Engineer: The target is an archaeal PRC-barrel domain-containing protein: MLNTKNLNSVQGLSVYTDAGEFFGIIEEAILHTNKVDSWKVKATTRSYLSRAMPGAKGVILPHHHIKAIGDVVIISRAAAPIMTEE

The starting nanobody is: QVQLVESGGGLVQPGGSLRLSCAASGSTSSINIMGWYRQAPGKQRELVAHITPYGSAEYADSVKGRFTISRDNAKNTVYLQMNSLKPEDTAVYYCNESPLGVFFDSGLGGLGYGSWGQGTQVTVSS

Co-folded model of the target and the binder:
């Protein structure tokens, strides 16, 4: 059964890594020609991204790194910046 | 870890052209964002262009219409075609490869977090 999502319903969803880490919030889709290319994901104060890259405002997330879109968005942990702190 | 090797830099007269190449070694390079940055003496490193795995490209305003970024995913290589070169384009050009494009202000490219090449010198002078 196909899961169909409107872009408006994906905007604002929380992004988690497949290890369960809160990564950020979907801000908007980026289209290229006739398809979704990537997603703009904003960092928050508690997000993985803010801890891994202090001062980061967000990321451009190529669509290929998304594993699932449901009530939340799941990305591969391998795509996330490596933590430099314990 | 991805290894990046830039080539194609050199000395060129104003109005001339150069094509930079960056070969990446690594199994994940074809799904990552590739980019070119440059650093002129006494200045901060700045984004020149980057390209997503799907071909979406973004350029610094100072190079729009003159530079073209492209990629060949089968060869894990990214290219920067630089036309209509100006003395202001003189810099060391660095290749970058990152899974995501991290930014630190409202949409301008920031420093990548992944792998960097050693750089290739581009000098534009008469």
């Amino acid at each position: 059964m196909l899961n169909t999502k409107n872009l408006n319903s994906v905007q604002g969803l929380s992004v988690y890594t497949d290890a369960g880490e809160f990564f950020g919030i979907i801000e908007e889709a980026i289209l290229h020609t006739n398809k979704v290319d990537s997603w703009k994901v904003k960092a928050t104060t508690r997000s993985y991204l803010s801890r891994a890259m202090p001062g980061a405002k967000g990321v451009i997330l190529p669509h290929h790194h998304i594993k699932a879109i449901g009530d939340v968005v799941i990305i591969s942990r391998a795509a996330a910046p490596i933590m430099t702190e314990e | 870890q991805v290894q990046l090797v830039e080539s194609g830099g050199g000395l060129v007269q104003p109005g001339g052209s150069l094509r930079l190449s960056c070969a990446a070694s690594g199994s994940t390079s074809s799904i990552n964002i590739m980019g070119w940055y440059r650093q002129a003496p006494g200045k901060q490193r700045e984004l020149v262009a980057h390209i997503t795995p799907y071909g979406s490209a973004e350029y610094a305003d100072s190079v729009k219409g003159r530079f073209t970024i492209s990629r060949d995913n089968a060869k894990n290589t990214v290219y920067l075609q630089m036309n209509s070169l100006k003395p202001e384009d003189t810099a060391v050009y660095y290749c970058n490869e990152s899974p995501l494009g991290v930014f630190f202000d409202s949409g301008l490219g920031g420093l990548g977090y992944g792998s960097w090449g050693q750089g290739t010198q581009v000098t534009v002078s008469s």

Structures and effects on binding are all computed here, not measured.

Numbering each chain sequentially, what do the binder mutations T52K and Y113W do?

Analyst: T52 in CDR2 hydrogen-bonds to target D37. Y113 in CDR3 rests against target M53 and P81 and hydrogen-bonds to the A79 backbone. Predicted binding is reduced, so the start remains the running best. No reliable pose emerges, though losing either bonding hydroxyl could be responsible.

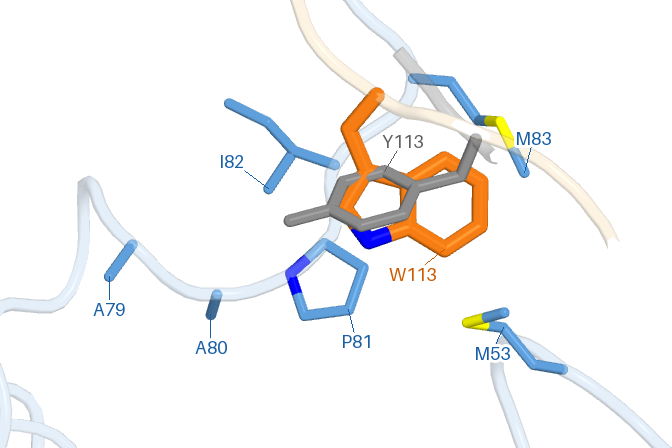
Y113W near target M53, A79 and P81, with the old side chain gray, the new one orange and target residues blue. Only one of the repeated predictions is pictured each time, with dashes for its possible hydrogen bonds; the description keeps to bonds found in a majority of the models.

Engineer: What about G101I and F104D in CDR3?

Analyst: G101 pairs backbone to backbone with target I60, and F104 covers target M53, G55 and A56. Predicted binding is essentially unchanged, and neither mutation is kept. I101 preserves the pairing, while D104 only grazes the target. A new salt bridge from binder D105 to target K57 may offset the lost packing.

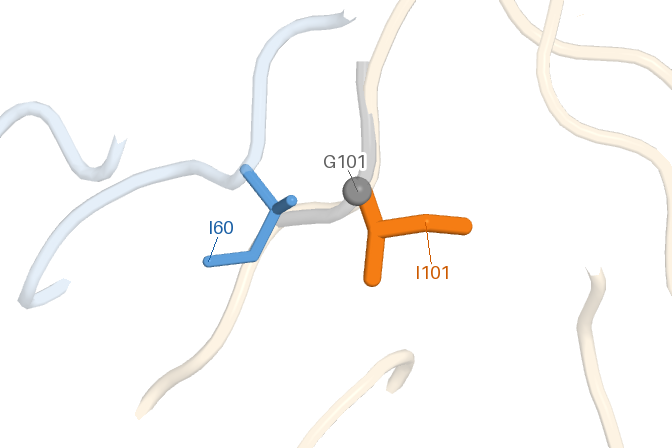
G101I beside target I60.

Engineer: And T52Y with L100A?

Analyst: T52 bonds to target D37, while L100 in CDR3 sits among target F23, V59, L61 and A79. This mutant scores far below the running best and has no trustworthy pose. Alanine may leave that hydrophobic patch uncovered, or tyrosine may crowd D37.

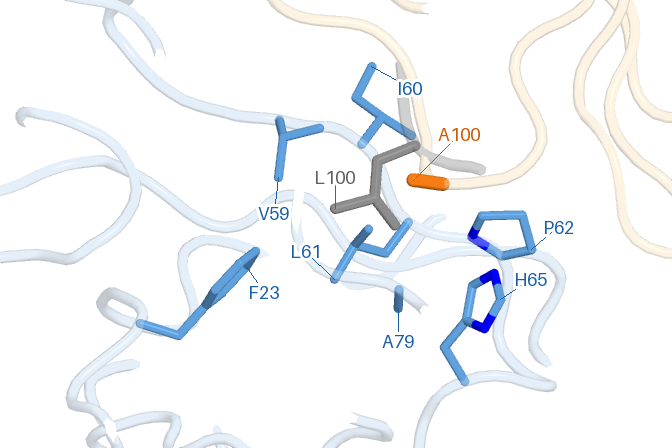
L100A among target F23, V59, L61 and A79.

Engineer: How do S56R and L111M fare?

Analyst: S56 in CDR2 just brushes target H32 and D37, and L111 in CDR3 has no consistent contact. Predicted binding is improved, making this the running best. R56 lies along target I30 and H32, forms a salt bridge with D37 and hydrogen-bonds to S38. M111 reaches target M53. Both long side chains find suitable partners, so either may contribute.

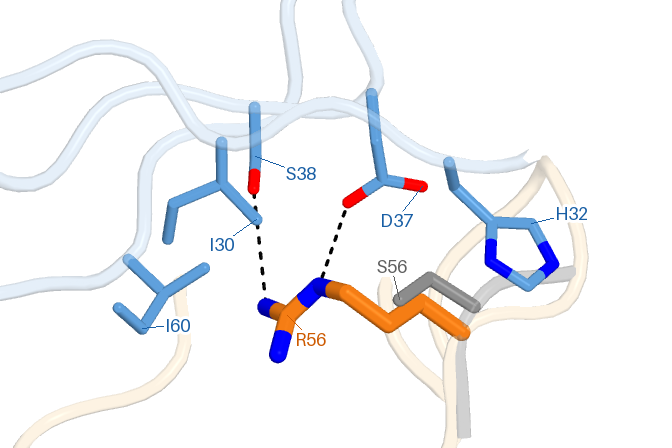
S56R with target I30, H32, D37 and S38.

Engineer: What happens with D105L and Y113W?

Analyst: D105 in CDR3 skims target K57, while Y113 contacts target P81 and bonds to the A79 backbone. The pair is predicted to destabilize the complex greatly. L105 still only skims K57. W113 meets target M53, V59 and P81 without the hydrogen bond, and binder R56 loses its salt bridge. The larger ring may shift the binder, though its effect is not isolated.

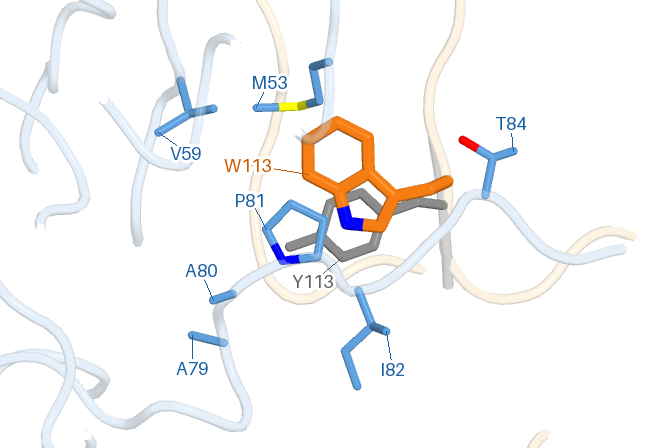
Y113W near target M53, V59, A79 and P81.

Engineer: What about P99R with F104H?

Analyst: P99 in CDR3 touches target A79 and bonds through its backbone to target H65. F104 lies over target G55 and A56. Predicted binding is reduced. R99 bonds to the target's A78 backbone instead, H104 retains only A56, and binder Y113 loses its hydrogen bond. Proline's rigidity may help shape this loop.

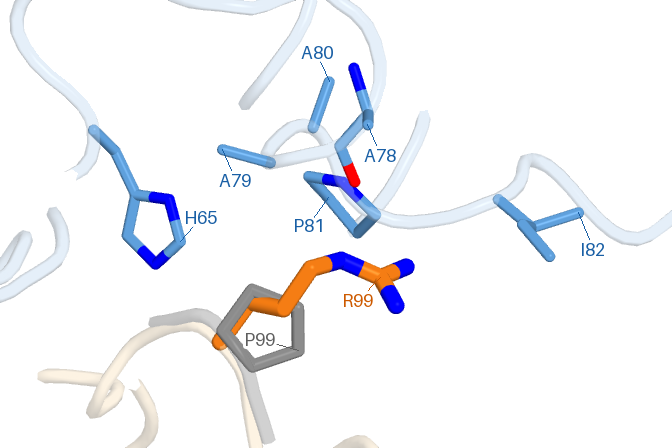
P99R near target H65, A78 and A79.

Engineer: And L100R with F103Y?

Analyst: L100 occupies the hydrophobic patch. F103 in CDR3 lies against target K40 and K57 through I60, pairing its backbone with K57 and G58. Predicted binding is sharply reduced, with no dependable pose. Burying arginine's charge is a plausible cause, but tyrosine's added hydroxyl cannot be excluded.

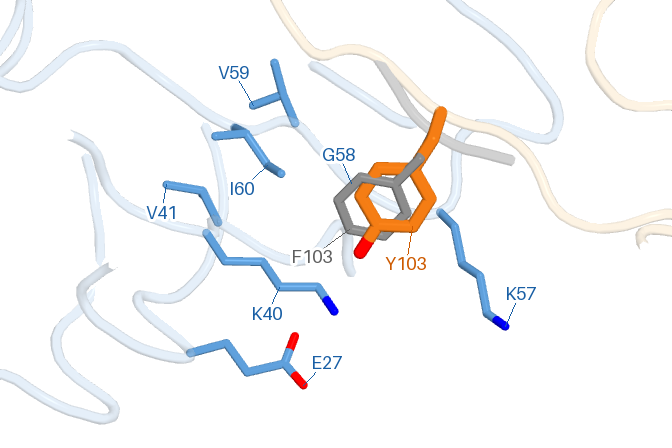
F103Y beside target K40 and K57 through I60.

Engineer: How about I31L and L100Y?

Analyst: I31 in CDR1 contacts target H64 and H65, with a backbone bond to H65. L100 touches target F23, V59, L61 and A79. The mutant scores below the running best. L31 engages only H64, while Y100 meets target V59 and P81. Binder R56 loses its salt bridge and Y113 its hydrogen bond, suggesting that the new shapes disturb the wider fit.

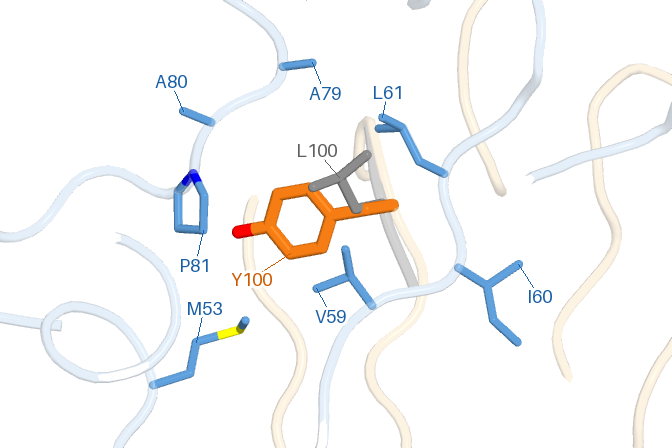
L100Y near target V59, L61, A79 and P81.

Engineer: What do V102I and F104D do?

Analyst: In CDR3, V102 touches target M53, and F104 covers target G55 and A56. Together the mutations are predicted to destabilize the complex. I102 keeps M53, but D104 makes little contact, and binder Y113 loses its hydrogen bond. Unlike in the earlier F104D mutant, no new salt bridge appears, which may explain the difference.

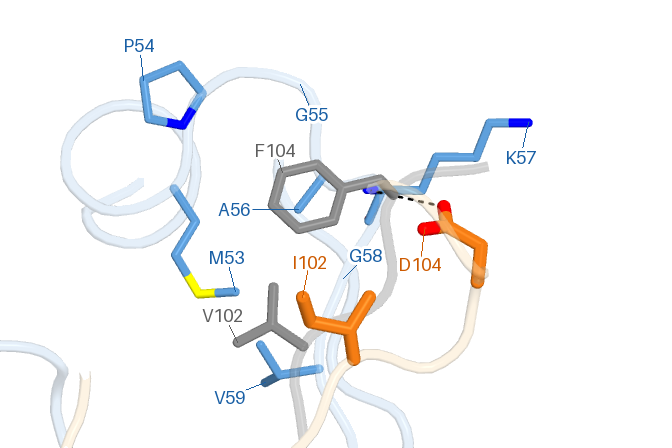
V102I and F104D along target M53 through V59.

Engineer: And I33L with F103E?

Analyst: I33 in CDR1 rests on target P62, and F103 spans target K40 and the K57 to I60 strand. Predicted binding is reduced. L33 keeps P62. E103 retains the backbone bonds but packs only against I60, suggesting that backbone pairing cannot replace the ring's broad coverage.

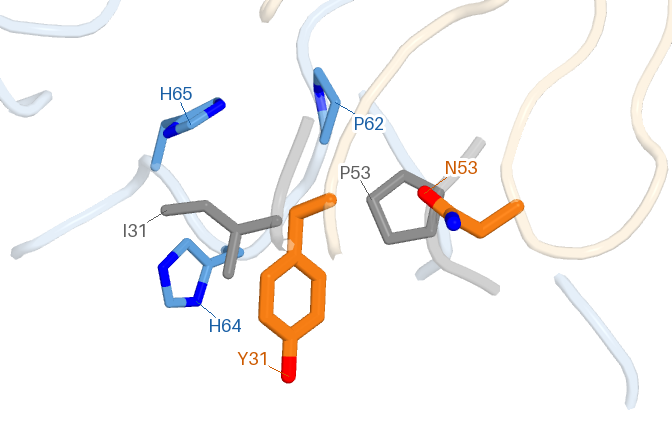
F103E beside target K40, K57, G58 and I60.

Engineer: What comes of Y54S and M111F?

Analyst: Y54 in CDR2 leans on target K35 and D37, and M111 on target M53. The mutant scores about level with the running best and is not kept. S54 hydrogen-bonds to D37, perhaps making up for the missing ring, while F111 preserves the nonpolar contact with M53.

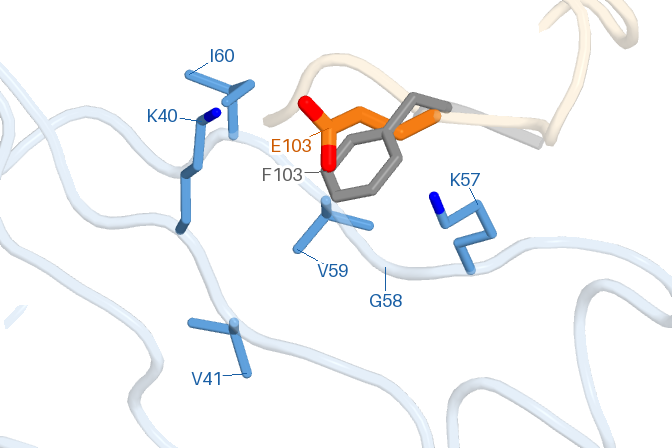
Y54S near target K35 and D37.

Engineer: What about G55T and F103N?

Analyst: G55 in CDR2 scarcely reaches target H32 and D37, while F103 covers the target strand. Predicted binding is reduced. T55 stays peripheral. N103 touches only target I60 and loses its backbone pairing, and binder R56 loses its salt bridge. A small polar residue probably anchors CDR3 less well, though T55 may share the blame.

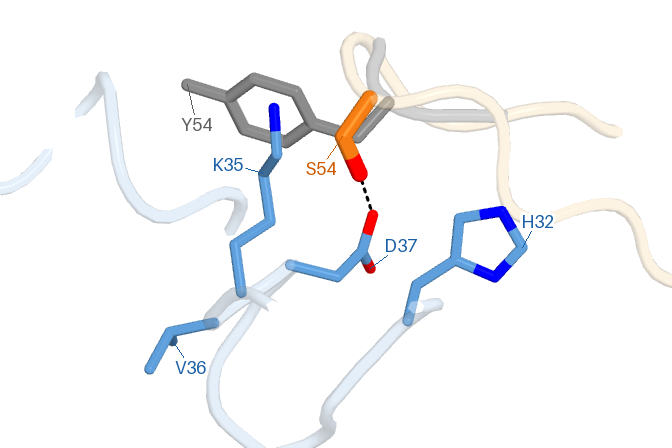
F103N beside target K57, G58 and I60.

Engineer: How do G101S and F104T compare?

Analyst: G101 pairs with the backbone of target I60, and F104 sits on target G55 and A56. These mutations are predicted to stabilize the complex, and both join the running best. S101 keeps the pairing, while T104 makes only glancing contact. Binder Y54 gains target H63 and H64, L100 trades target F23 and L61 for P81, and P99 loses its backbone bond. The binder may settle differently, but the local contacts do not explain the gain.

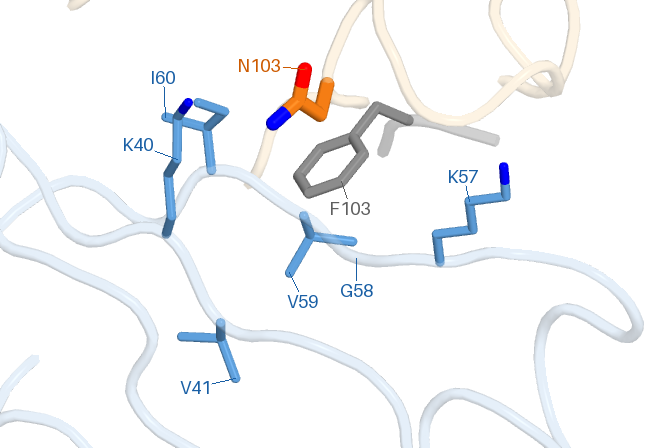
F104T near target G55, A56 and K57.

Engineer: And D105F with M111L?

Analyst: D105 grazes target K57, and M111 contacts target M53 and G55. This scores below the running best. F105 lies against K57, but L111 hardly reaches M53, and binder I31 and Y113 lose hydrogen bonds. Leucine's shorter reach or the loss of an acid near lysine could be responsible.

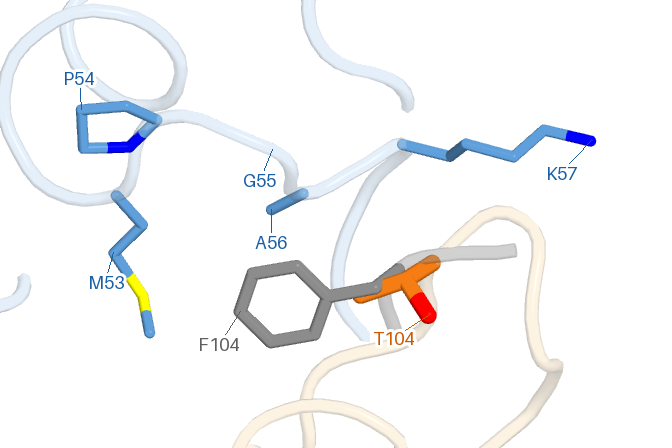
M111L near target M53 and G55.

Engineer: What about F103Q and Y113H?

Analyst: F103 covers the target strand, while Y113 now touches target M53 and P81 and bonds to the I82 backbone. Predicted binding is reduced. Q103 keeps its backbone pairing but packs only against target G58, and H113 retains just P81. Both offer less hydrophobic surface, a likely cost.

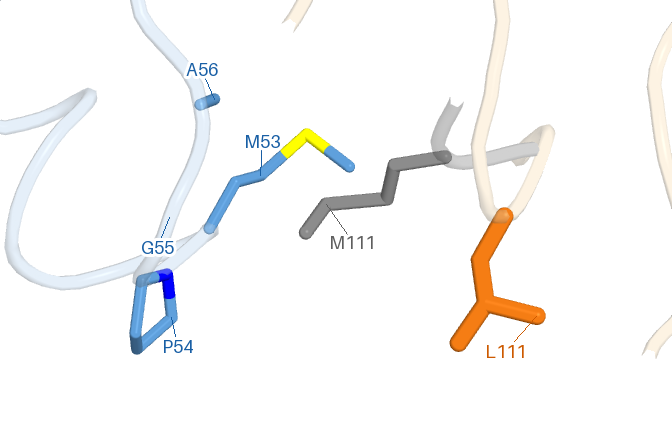
F103Q beside target K40 and K57 through I60.

Engineer: What happens with P99W and T104A?

Analyst: P99 nestles against target H65 and A79, and T104 brushes target G55 through K57. The mutant scores far below the running best, and its pose is uncertain. Since T104 touches so little, bulky tryptophan in place of proline is the likelier cause.

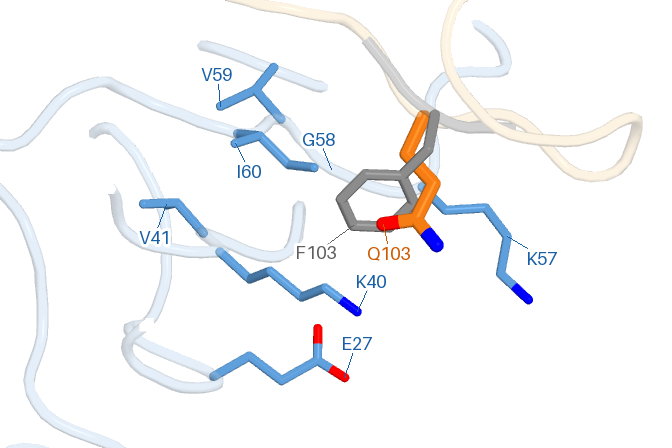
P99W near target A78 and A79.

Engineer: And G55S with S101T?

Analyst: G55 lightly touches target H32, and S101 pairs with the backbone of target I60. Predicted binding is improved, so both are kept. S55 and T101 make the same contacts as before, which leaves the gain unexplained. Threonine's preference for extended backbones might support the pairing.

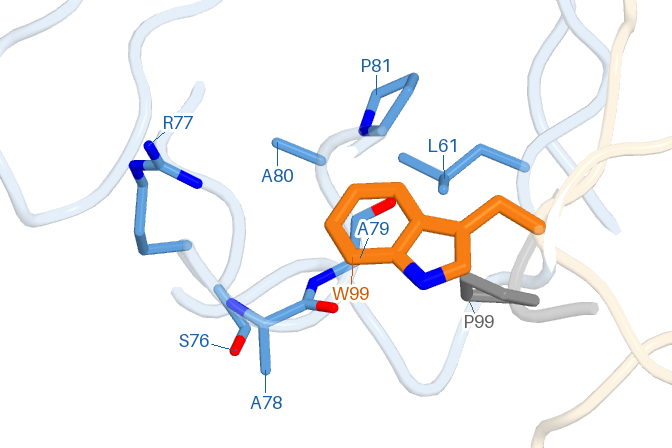
P99W, laid onto the earlier design's pose, near target L61, A78 and A79.



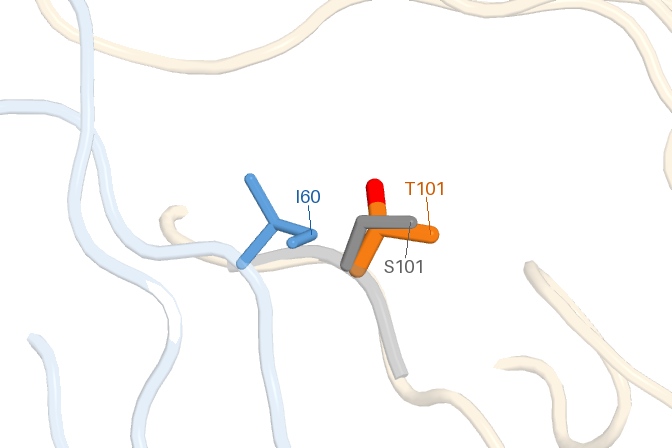
S101T beside target I60.

Engineer: Which design is best overall?

Analyst: The one carrying G55S, S56R, G101T, F104T and L111M. It scores far above the start and has a confidently predicted interface: QVQLVESGGGLVQPGGSLRLSCAASGSTSSINIMGWYRQAPGKQRELVAHITPYSRAEYADSVKGRFTISRDNAKNTVYLQMNSLKPEDTAVYYCNESPLTVFTDSGLGGMGYGSWGQGTQVTVSS

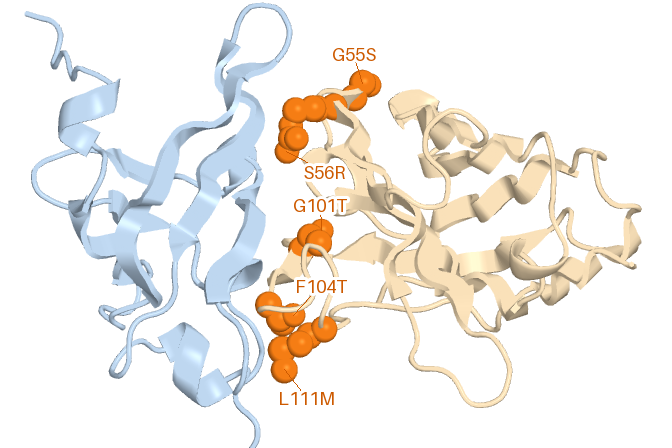
The final complex, with the target pale blue, the binder pale orange and side chains that differ from the start as orange spheres.

Engineer: What does this target want from a binder?

Analyst: The predictions favor a CDR3 that pairs with the target's K57 to I60 strand through binder positions 101 and 103, with phenylalanine at 103 and a small hydroxyl residue at 101. Around these, they favor proline at 99, leucine at 100 against target V59, methionine or phenylalanine at 111 against target M53, and tyrosine at 113 for packing and a hydrogen bond. Position 104 need not be aromatic.

In the other loops, they favor binder T52 and R56 as polar partners for target D37, I31 against target H64 and H65, and nonpolar I33 and P53 against target P62.

They disfavor polar replacements for binder F103, alanine, arginine or tyrosine at 100, bulky residues at 52 or 99, and tryptophan or histidine at 113. Every mutation comes paired with another, so each single-position preference remains an inference.